Engineer: A proline sits in a strand of the site on our target, a bacterial ATP-dependent zinc protease.

The target sequence is MQATNLPLIGWRETLSLPDLGIPQIKVKIDTGAATSSIHAYDVQIFERAGKEIVRFEIHPIQHSKAEAKQVEIELLEHRLVRSSTGHATDRPVICTMAEIGGFRWPIELTLASRDSMGFRMLLGRQALRDHFWVDSAGSFLLSHPPKIRRKKKKKKRPRHPDGGSS

The starting binder is MSEAEKELAEELKELAEDLVSSSGSSKNAAEALAWIAKHYGNNPMKMAKFLKVVYKYLGKDTSKLDEIEKQIKKLQ

In silico complex, binder last:
């Protein structure tokens, strides 16, 4: 209504999920998805003190188990999610805080069993509405590229860390 | 929404307003509240859960929200 201009978000960004202990994760901005998703491993749901809890592991570094994070958080709900083939899969959904640039807001986040073409995380329409316009040509407009992105090797590594002089 | 659910939704609005007041000058809290109310105002359980995420993020006690969730569950 009063949002005549919204900040631009690129087609990909990095964001943090502080309640999940993830300081940076690469995310695809996906206007074709209704709900955000993140690839989660070893998803278990159980009850504790009258609340449904989801336990899972997130691997925020693409193609790596580096900085893997174990998470326990309250379940928001179970949701049926349809694939492009029409098959419905029951997925856990959580609610968690997202941060990007100076923006911080709670999002719904489904736990997916697979990556989406090089992305651990997608940010869907529910998370984007009323917050951002999408610049399909832009990257990292509100964020910085992943920390592990190396440009090129500058010098050789020591051969043996424990036998080397420090 | 039932009358009991409407009363709990009003209690959630009061808690959200208290959050804005107690956080001081936080525009971010007011914006988050408005967004939550706009998108979840007719879903007390989700509204409560979203508010709890914001409360935890701001380091606020969530016990009253936990109690409201229990009351909502008892309504069906």
């Amino acid at each position: 209504m009063q949002a005549t201009n919204l900040p631009l978000i690129g087609w990909r960004e990095t964001l943090s999920l502080p309640d999940l202990g993830i300081p940076q994760i690469k995310v695809k901005i996906d206007t074709g998805a209704a709900t955000s998703s993140i690839h989660a491993y070893d998803v278990q749901i159980f009850e504790r003190a009258g609340k449904e809890i989801v336990r899972f592991e997130i691997h925020p570094i693409q193609h790596s188990k580096a900085e893997a994070k174990q998470v326990e958080i309250e379940l928001l709900e179970h949701r049926l999610v349809r694939s492009s083939t029409g098959h419905a899969t029951d997925r856990p959904v959580i609610c968690t805080m997202a941060e990007i640039g100076g923006f911080r807001w709670p999002i719904e986040l489904t736990l997916a069993s697979r990556d989406s073409m090089g992305f651990r995380m997608l940010l869907g329409r529910q998370a984007l509405r009323d917050h951002f316009w999408v610049d399909s040509a832009g990257s990292f407009l509100l964020s910085h590229p992943p920390k592990i992105r190396r440009k090129k090797k500058k010098k050789k590594r020591p051969r043996h860390p424990d036998g080397g002089s420090s | 929404m039932s009358e009991a659910e409407k009363e709990l939704a009003e209690e959630l609005k009061e808690l959200a307003e208290d959050l804005v007041s107690s956080s001081g000058s936080s525009k971010n809290a007011a914006e988050a509240l408005a967004w939550i109310a706009k998108h979840y105002g007719n879903n007390p359980m989700k509204m409560a859960k979203f508010l709890k995420v914001v409360y935890k993020y701001l380091g606020k006690d969530t016990s009253k929200l936990d109690e409201i969730e229990k009351q909502i569950k008892k309504l069906q």

What surrounds that proline?

Analyst: The target's Pro106 lies beside a largely nonpolar patch including Cys95 and Met97, bordered by charged residues such as Arg104 and Glu108. The binder's second and third helices cover it. Every structure and outcome here is computed, without experimental confirmation.

Engineer: Can changing the binder's Ala29 to Ile out-bind the starting design?

Analyst: Yes, it is predicted to. Ala29, in the second helix, has no steady contact, whereas isoleucine reaches the target's Arg104, probably using the nonpolar stretch of that side chain. Ile29 carries forward.

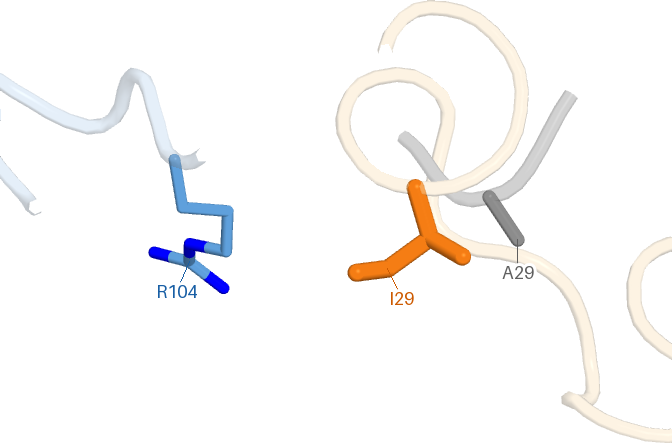
Ala29 to Ile beside Arg104, with the old side chain gray, the new one orange and target residues blue. Dashes in these pictures mark polar contacts in a single prediction; the description keeps to bonds found in a majority of the models.

Engineer: How do Tyr40 to Glu, Lys52 to Tyr and Tyr57 to Arg look for binding?

Analyst: Very poor; predicted binding deteriorates sharply. Glu40 trades hydrogen bonds with the target's Glu108 and Gln126 for a like charge near Glu108. Tyr52 loses the salt bridge to the target's Glu74. Arg57 pairs with the target's Asp19 but brings positive charge near Arg104. Any of these could contribute.

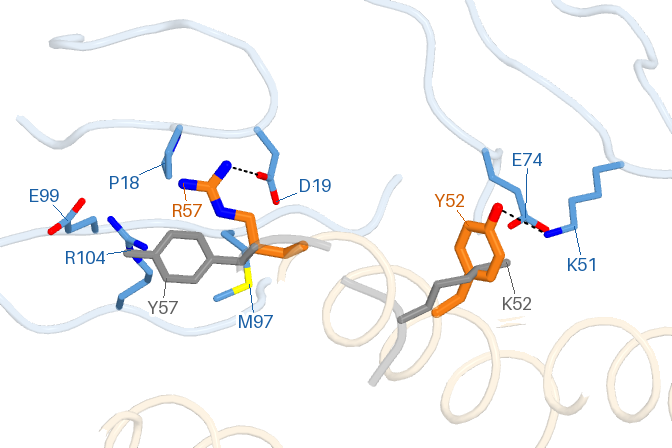
Tyr57 to Arg and Lys52 to Tyr, with target residues including Asp19, Glu74 and Arg104.

Engineer: Are Phe50 to Trp and Lys73 to Gln likely to make the binder stickier?

Analyst: No, likely less sticky. Trp50, in the third helix, keeps phenylalanine's contacts with the target's Cys95, Pro106, Ile107 and Glu108, and adds Gln126. However, the binder's Trp35 and Lys38 lose contacts, so the larger ring may disturb them. Position 73 only grazes the target either way.

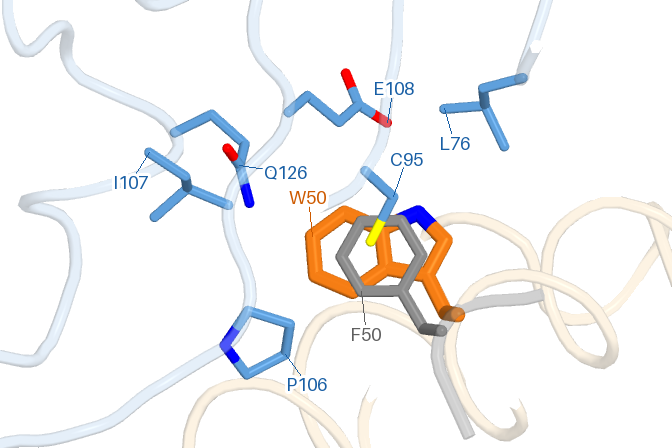
Phe50 to Trp among the target's Cys95, Pro106, Ile107, Glu108 and Gln126.

Engineer: Can Ile36 to Val with Phe50 to Asp out-bind the best design so far?

Analyst: No, it falls far short in the prediction, with no reliable placement of the binder. Both original residues rest against the target's Pro106. Shortening one and charging the other plausibly undermines that nonpolar contact.

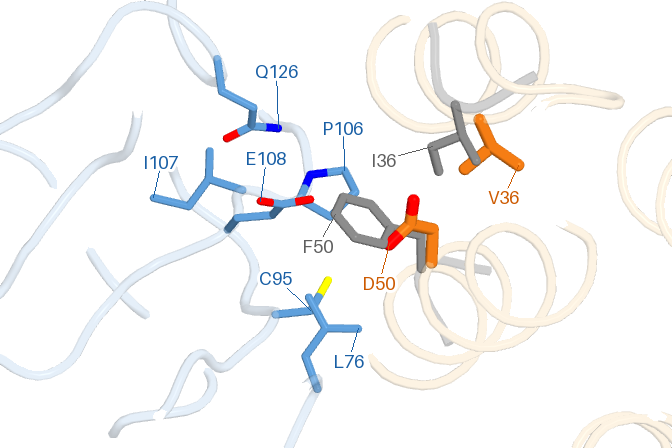
Phe50 to Asp and Ile36 to Val, overlaid on the earlier pose near the target's Cys95 and Pro106.

Engineer: How does Asp66 to Leu look?

Analyst: Very poor; modelled binding drops steeply. Asp66, in the fourth helix, forms a salt bridge with the target's Lys51, which uncharged leucine hardly reaches. The binder's Ile29 and Trp35 also lose contacts, suggesting that this pair helps position the whole binder.

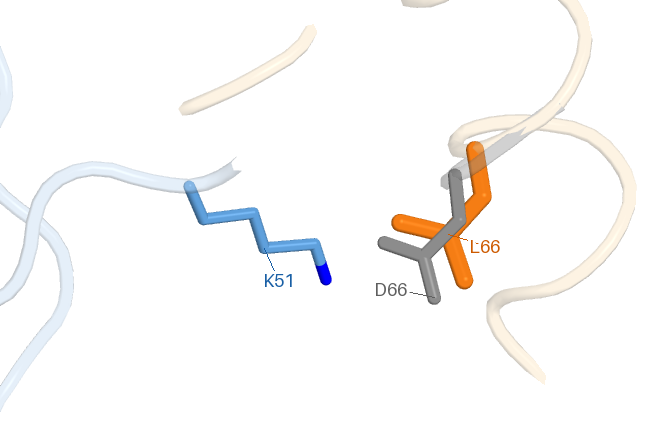
Asp66 to Leu beside the target's Lys51.

Engineer: Would Lys46 to Ala and Asp66 to Glu make it stickier?

Analyst: No, likely less sticky. Glu66 preserves the bridge to the target's Lys51, but Ala46 gives up bridges to its Glu77 and Glu108, and the binder shifts. Losing the lysine is the likelier cause, although the substitutions are not separated.

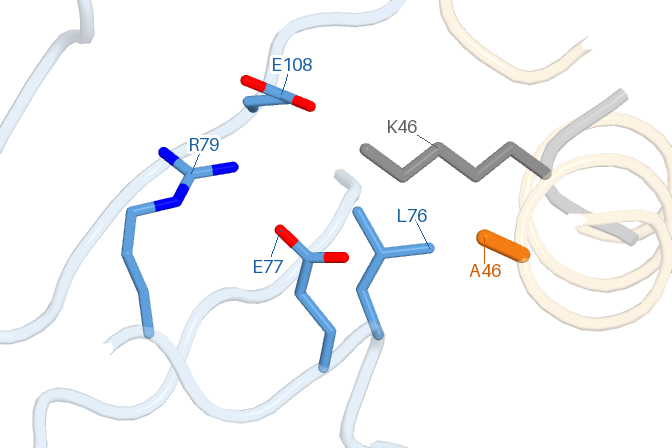
Lys46 to Ala near the target's Leu76, Glu77, Arg79 and Glu108.

Engineer: Can Val53 to His with Tyr57 to Leu out-bind the best design so far?

Analyst: No, it is predicted to fall far short, and its position is uncertain. Val53 sits on the target's Cys95, Thr96, Met97 and Pro106, where a larger, polar ring may fit badly. Leucine cannot reproduce Tyr57's hydrogen bond to the target's Glu99.

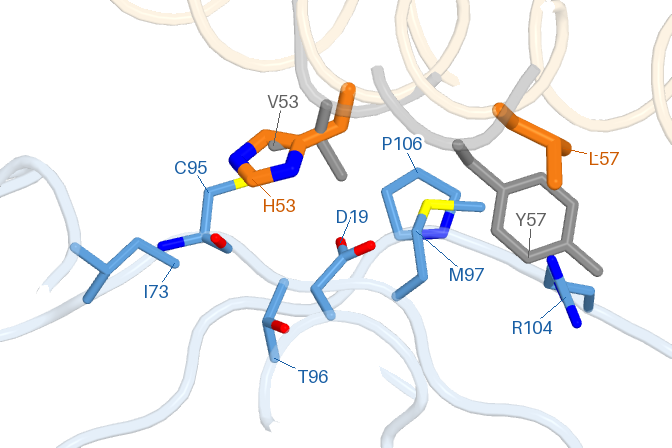
Val53 to His and Tyr57 to Leu near the target's Cys95, Met97, Arg104 and Pro106.

Engineer: How do His39 to Leu, Tyr40 to Lys and Val53 to Ile look?

Analyst: Very poor; computed binding is much weaker. Leu39 loses hydrogen bonds to the target's Arg129 and Asp130, and Ile53 no longer touches its Pro106. Lys40 replaces tyrosine's hydrogen bonds with a salt bridge to the target's Glu108, which does not rescue the combination.

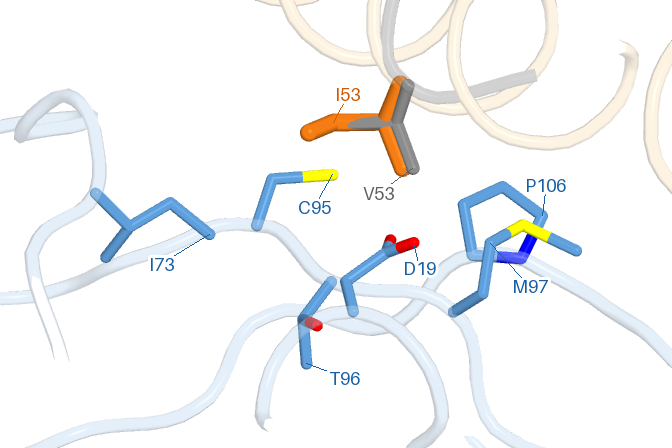
Val53 to Ile near the target's Cys95, Thr96, Met97 and Pro106.

Engineer: Is Tyr40 to Ser alone likely to make it stickier?

Analyst: No, likely far less sticky. Serine keeps a hydroxyl but reaches neither Glu108 nor Gln126 on the target, and the binder's Phe50 and Val53 come off Pro106. The tyrosine ring seems to deliver the hydroxyl and support nearby packing, which glutamate and lysine could not mimic either.

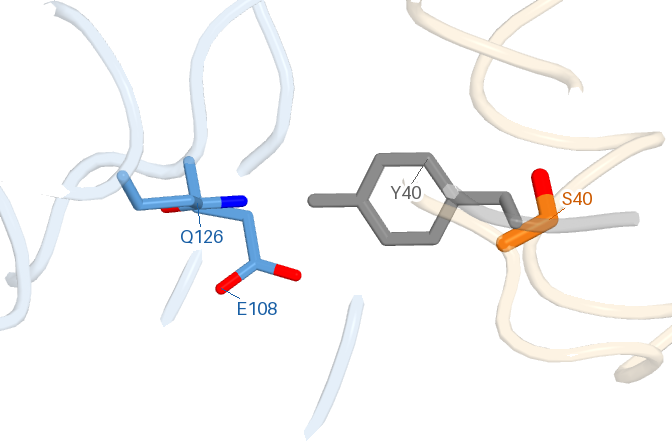
Tyr40 to Ser beside the target's Glu108 and Gln126.

Engineer: Can His39 to Lys with Ile72 to Ala out-bind the best design so far?

Analyst: Yes, the prediction says it can. Position 39 leaves the target's Arg129 and Asp130 for a salt bridge with Glu108, despite Arg79's positive charge nearby. Position 72 has no steady contact before or after. The bridge may explain the gain, though contacts also rearrange around the binder's Asn28 and Ile29. Both substitutions carry forward.

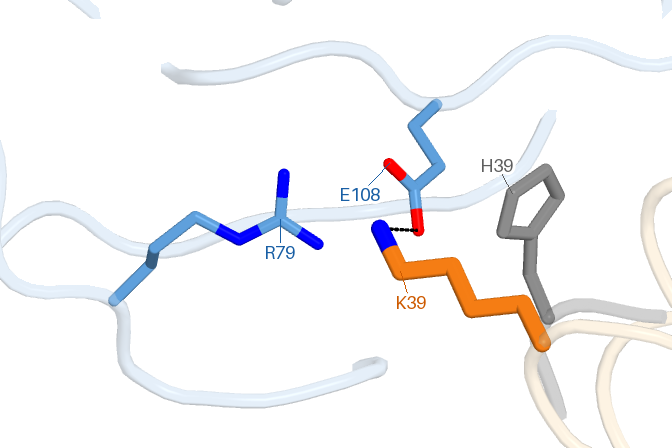
His39 to Lys near the target's Arg79 and Glu108, with the old binder overlaid on the new pose.

Engineer: How does Val20 to Ile look?

Analyst: Unremarkable, with predicted binding about unchanged. Neither side chain on this first-helix position engages the target, so valine stays.

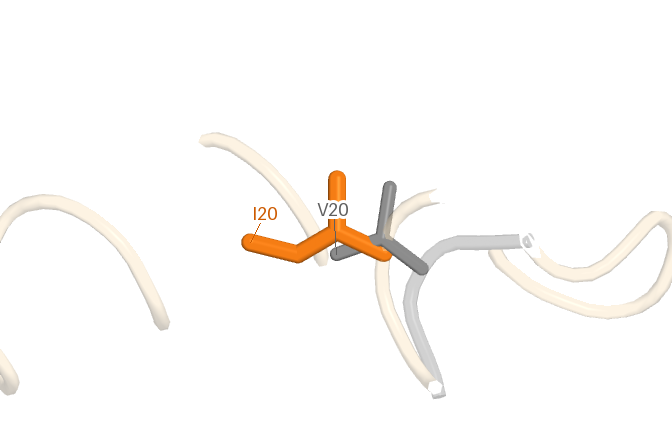
Val20 to Ile, with no target residue close enough to draw.

Engineer: Is Ser22 to Lys likely to make it stickier?

Analyst: No, likely less sticky. Neither residue contacts the target steadily from this loop. The binder's Tyr57 exchanges packing on the target's Glu99 for a hydrogen bond to Arg104, but that does not clearly explain the loss.

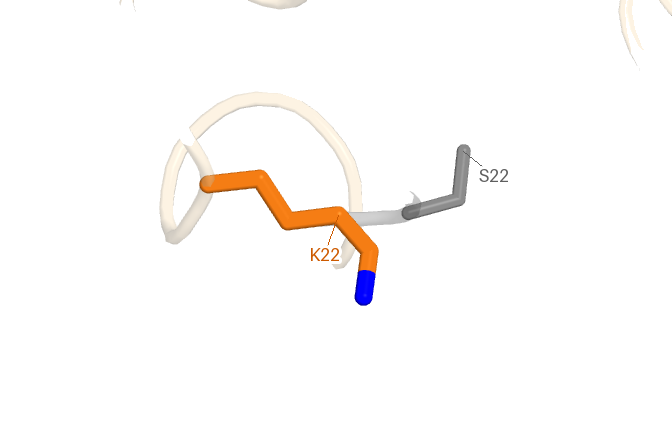
Ser22 to Lys, with the old binder overlaid on the new pose and no target residue nearby.

Engineer: Can Glu7 to Lys, Glu69 to Gln and Lys74 to Ala together out-bind the best design so far?

Analyst: Yes, they are expected to. Glu69, in the fourth helix, sits near the target's Glu74, and glutamine turns that like-charge encounter into a hydrogen bond. The binder's positions 7 and 74 have no steady contacts. Relieving repulsion is a plausible reason, though not isolated. All three carry forward.

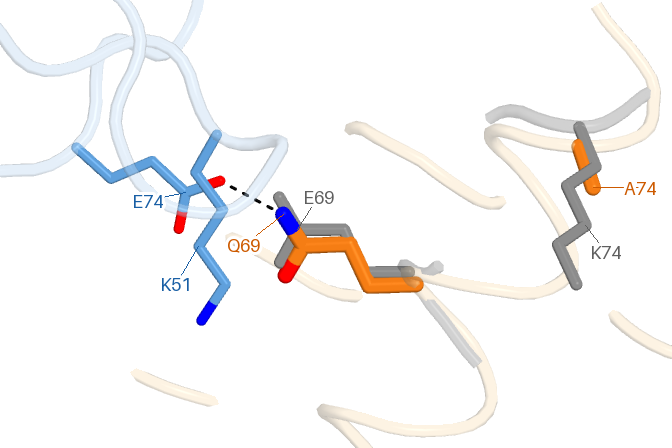
Glu69 to Gln and Lys74 to Ala, with the target's Lys51 and Glu74.

Engineer: How does Ala34 to Leu look?

Analyst: Unremarkable; modelled binding barely changes. Although it is on the second helix, neither residue makes lasting contact with the target. Alanine stays.

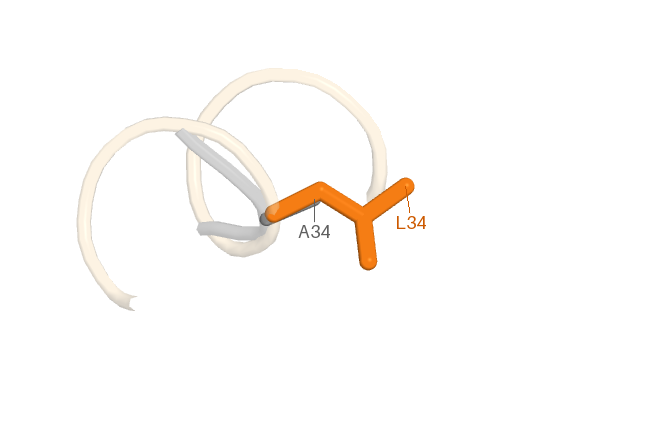
Ala34 to Leu, with no target residue close enough to draw.

Engineer: Are Asn28 to Asp, Ala32 to Ser and Trp35 to Phe likely to make it stickier?

Analyst: No, likely much less sticky. Asp28 swaps a hydrogen bond with the target's His131 for one with Arg104's backbone. Ser32 bonds to His131 while staying against the target's Trp105 and Pro106. Phe35 keeps the target's Gln126 but loses Glu108 and Arg129. The smaller ring or the added polarity could be responsible.

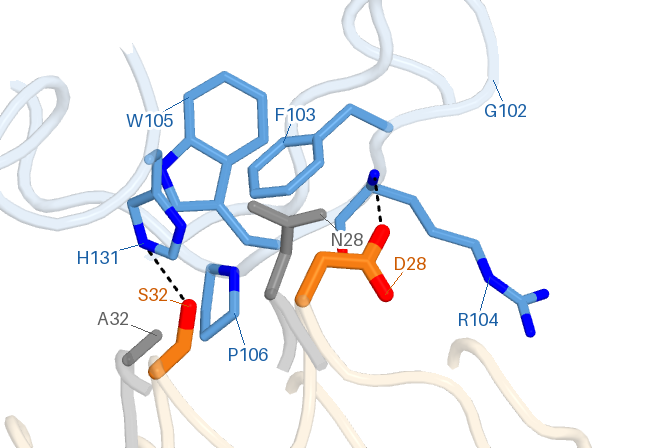
Asn28 to Asp and Ala32 to Ser near the target's Arg104, Trp105, Pro106 and His131.

Engineer: Can Met45 to Leu out-bind the best design so far?

Analyst: No, it roughly ties in the prediction. Neither side chain engages the target from this third-helix position, so methionine stays.

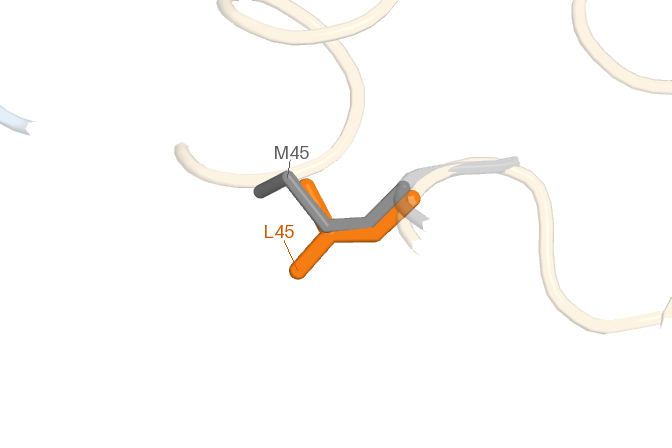
Met45 to Leu, with no target residue close enough to draw.

Engineer: Which design is best overall?

Analyst: The one combining Glu7 to Lys, Ala29 to Ile, His39 to Lys, Glu69 to Gln, Ile72 to Ala and Lys74 to Ala. It is predicted to bind far better than the start, with a confidently modelled interface.

Its sequence is MSEAEKKLAEELKELAEDLVSSSGSSKNIAEALAWIAKKYGNNPMKMAKFLKVVYKYLGKDTSKLDEIQKQAKALQ

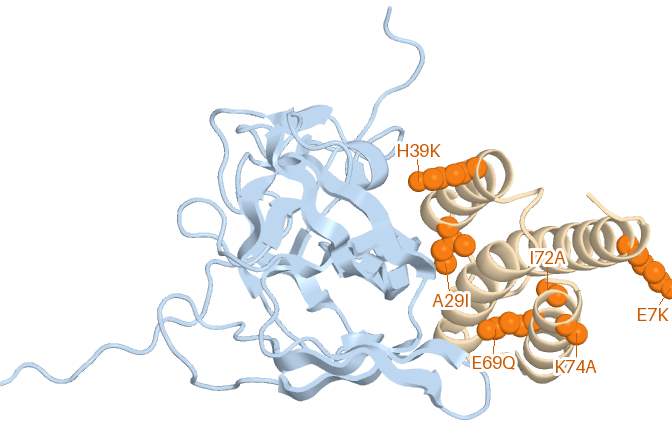
The final complex, with the target pale blue, the binder pale orange and substituted side chains as orange spheres.

Engineer: What does this target want from a binder?

Analyst: The predictions favor nonpolar side chains over the target's Cys95, Met97 and Pro106, supplied by the binder's Ile36, Phe50 and Val53, with Ile29 reaching Met97 and Arg104. Around them, they favor large aromatics: Trp35, Tyr57 and especially Tyr40, hydrogen-bonded to the target's Glu108.

At the edges they favor matched partners: the binder's Lys39, Lys46 and Lys52 for the target's Glu108, Glu77 and Glu74, Asp66 for its Lys51, and neutral Gln69 beside its Glu74. Evidence is clearest at positions 29, 40 and 66, each changed alone. They argue against shrinking the aromatics, putting charge or extra bulk on the central patch, or removing Asp66's negative charge.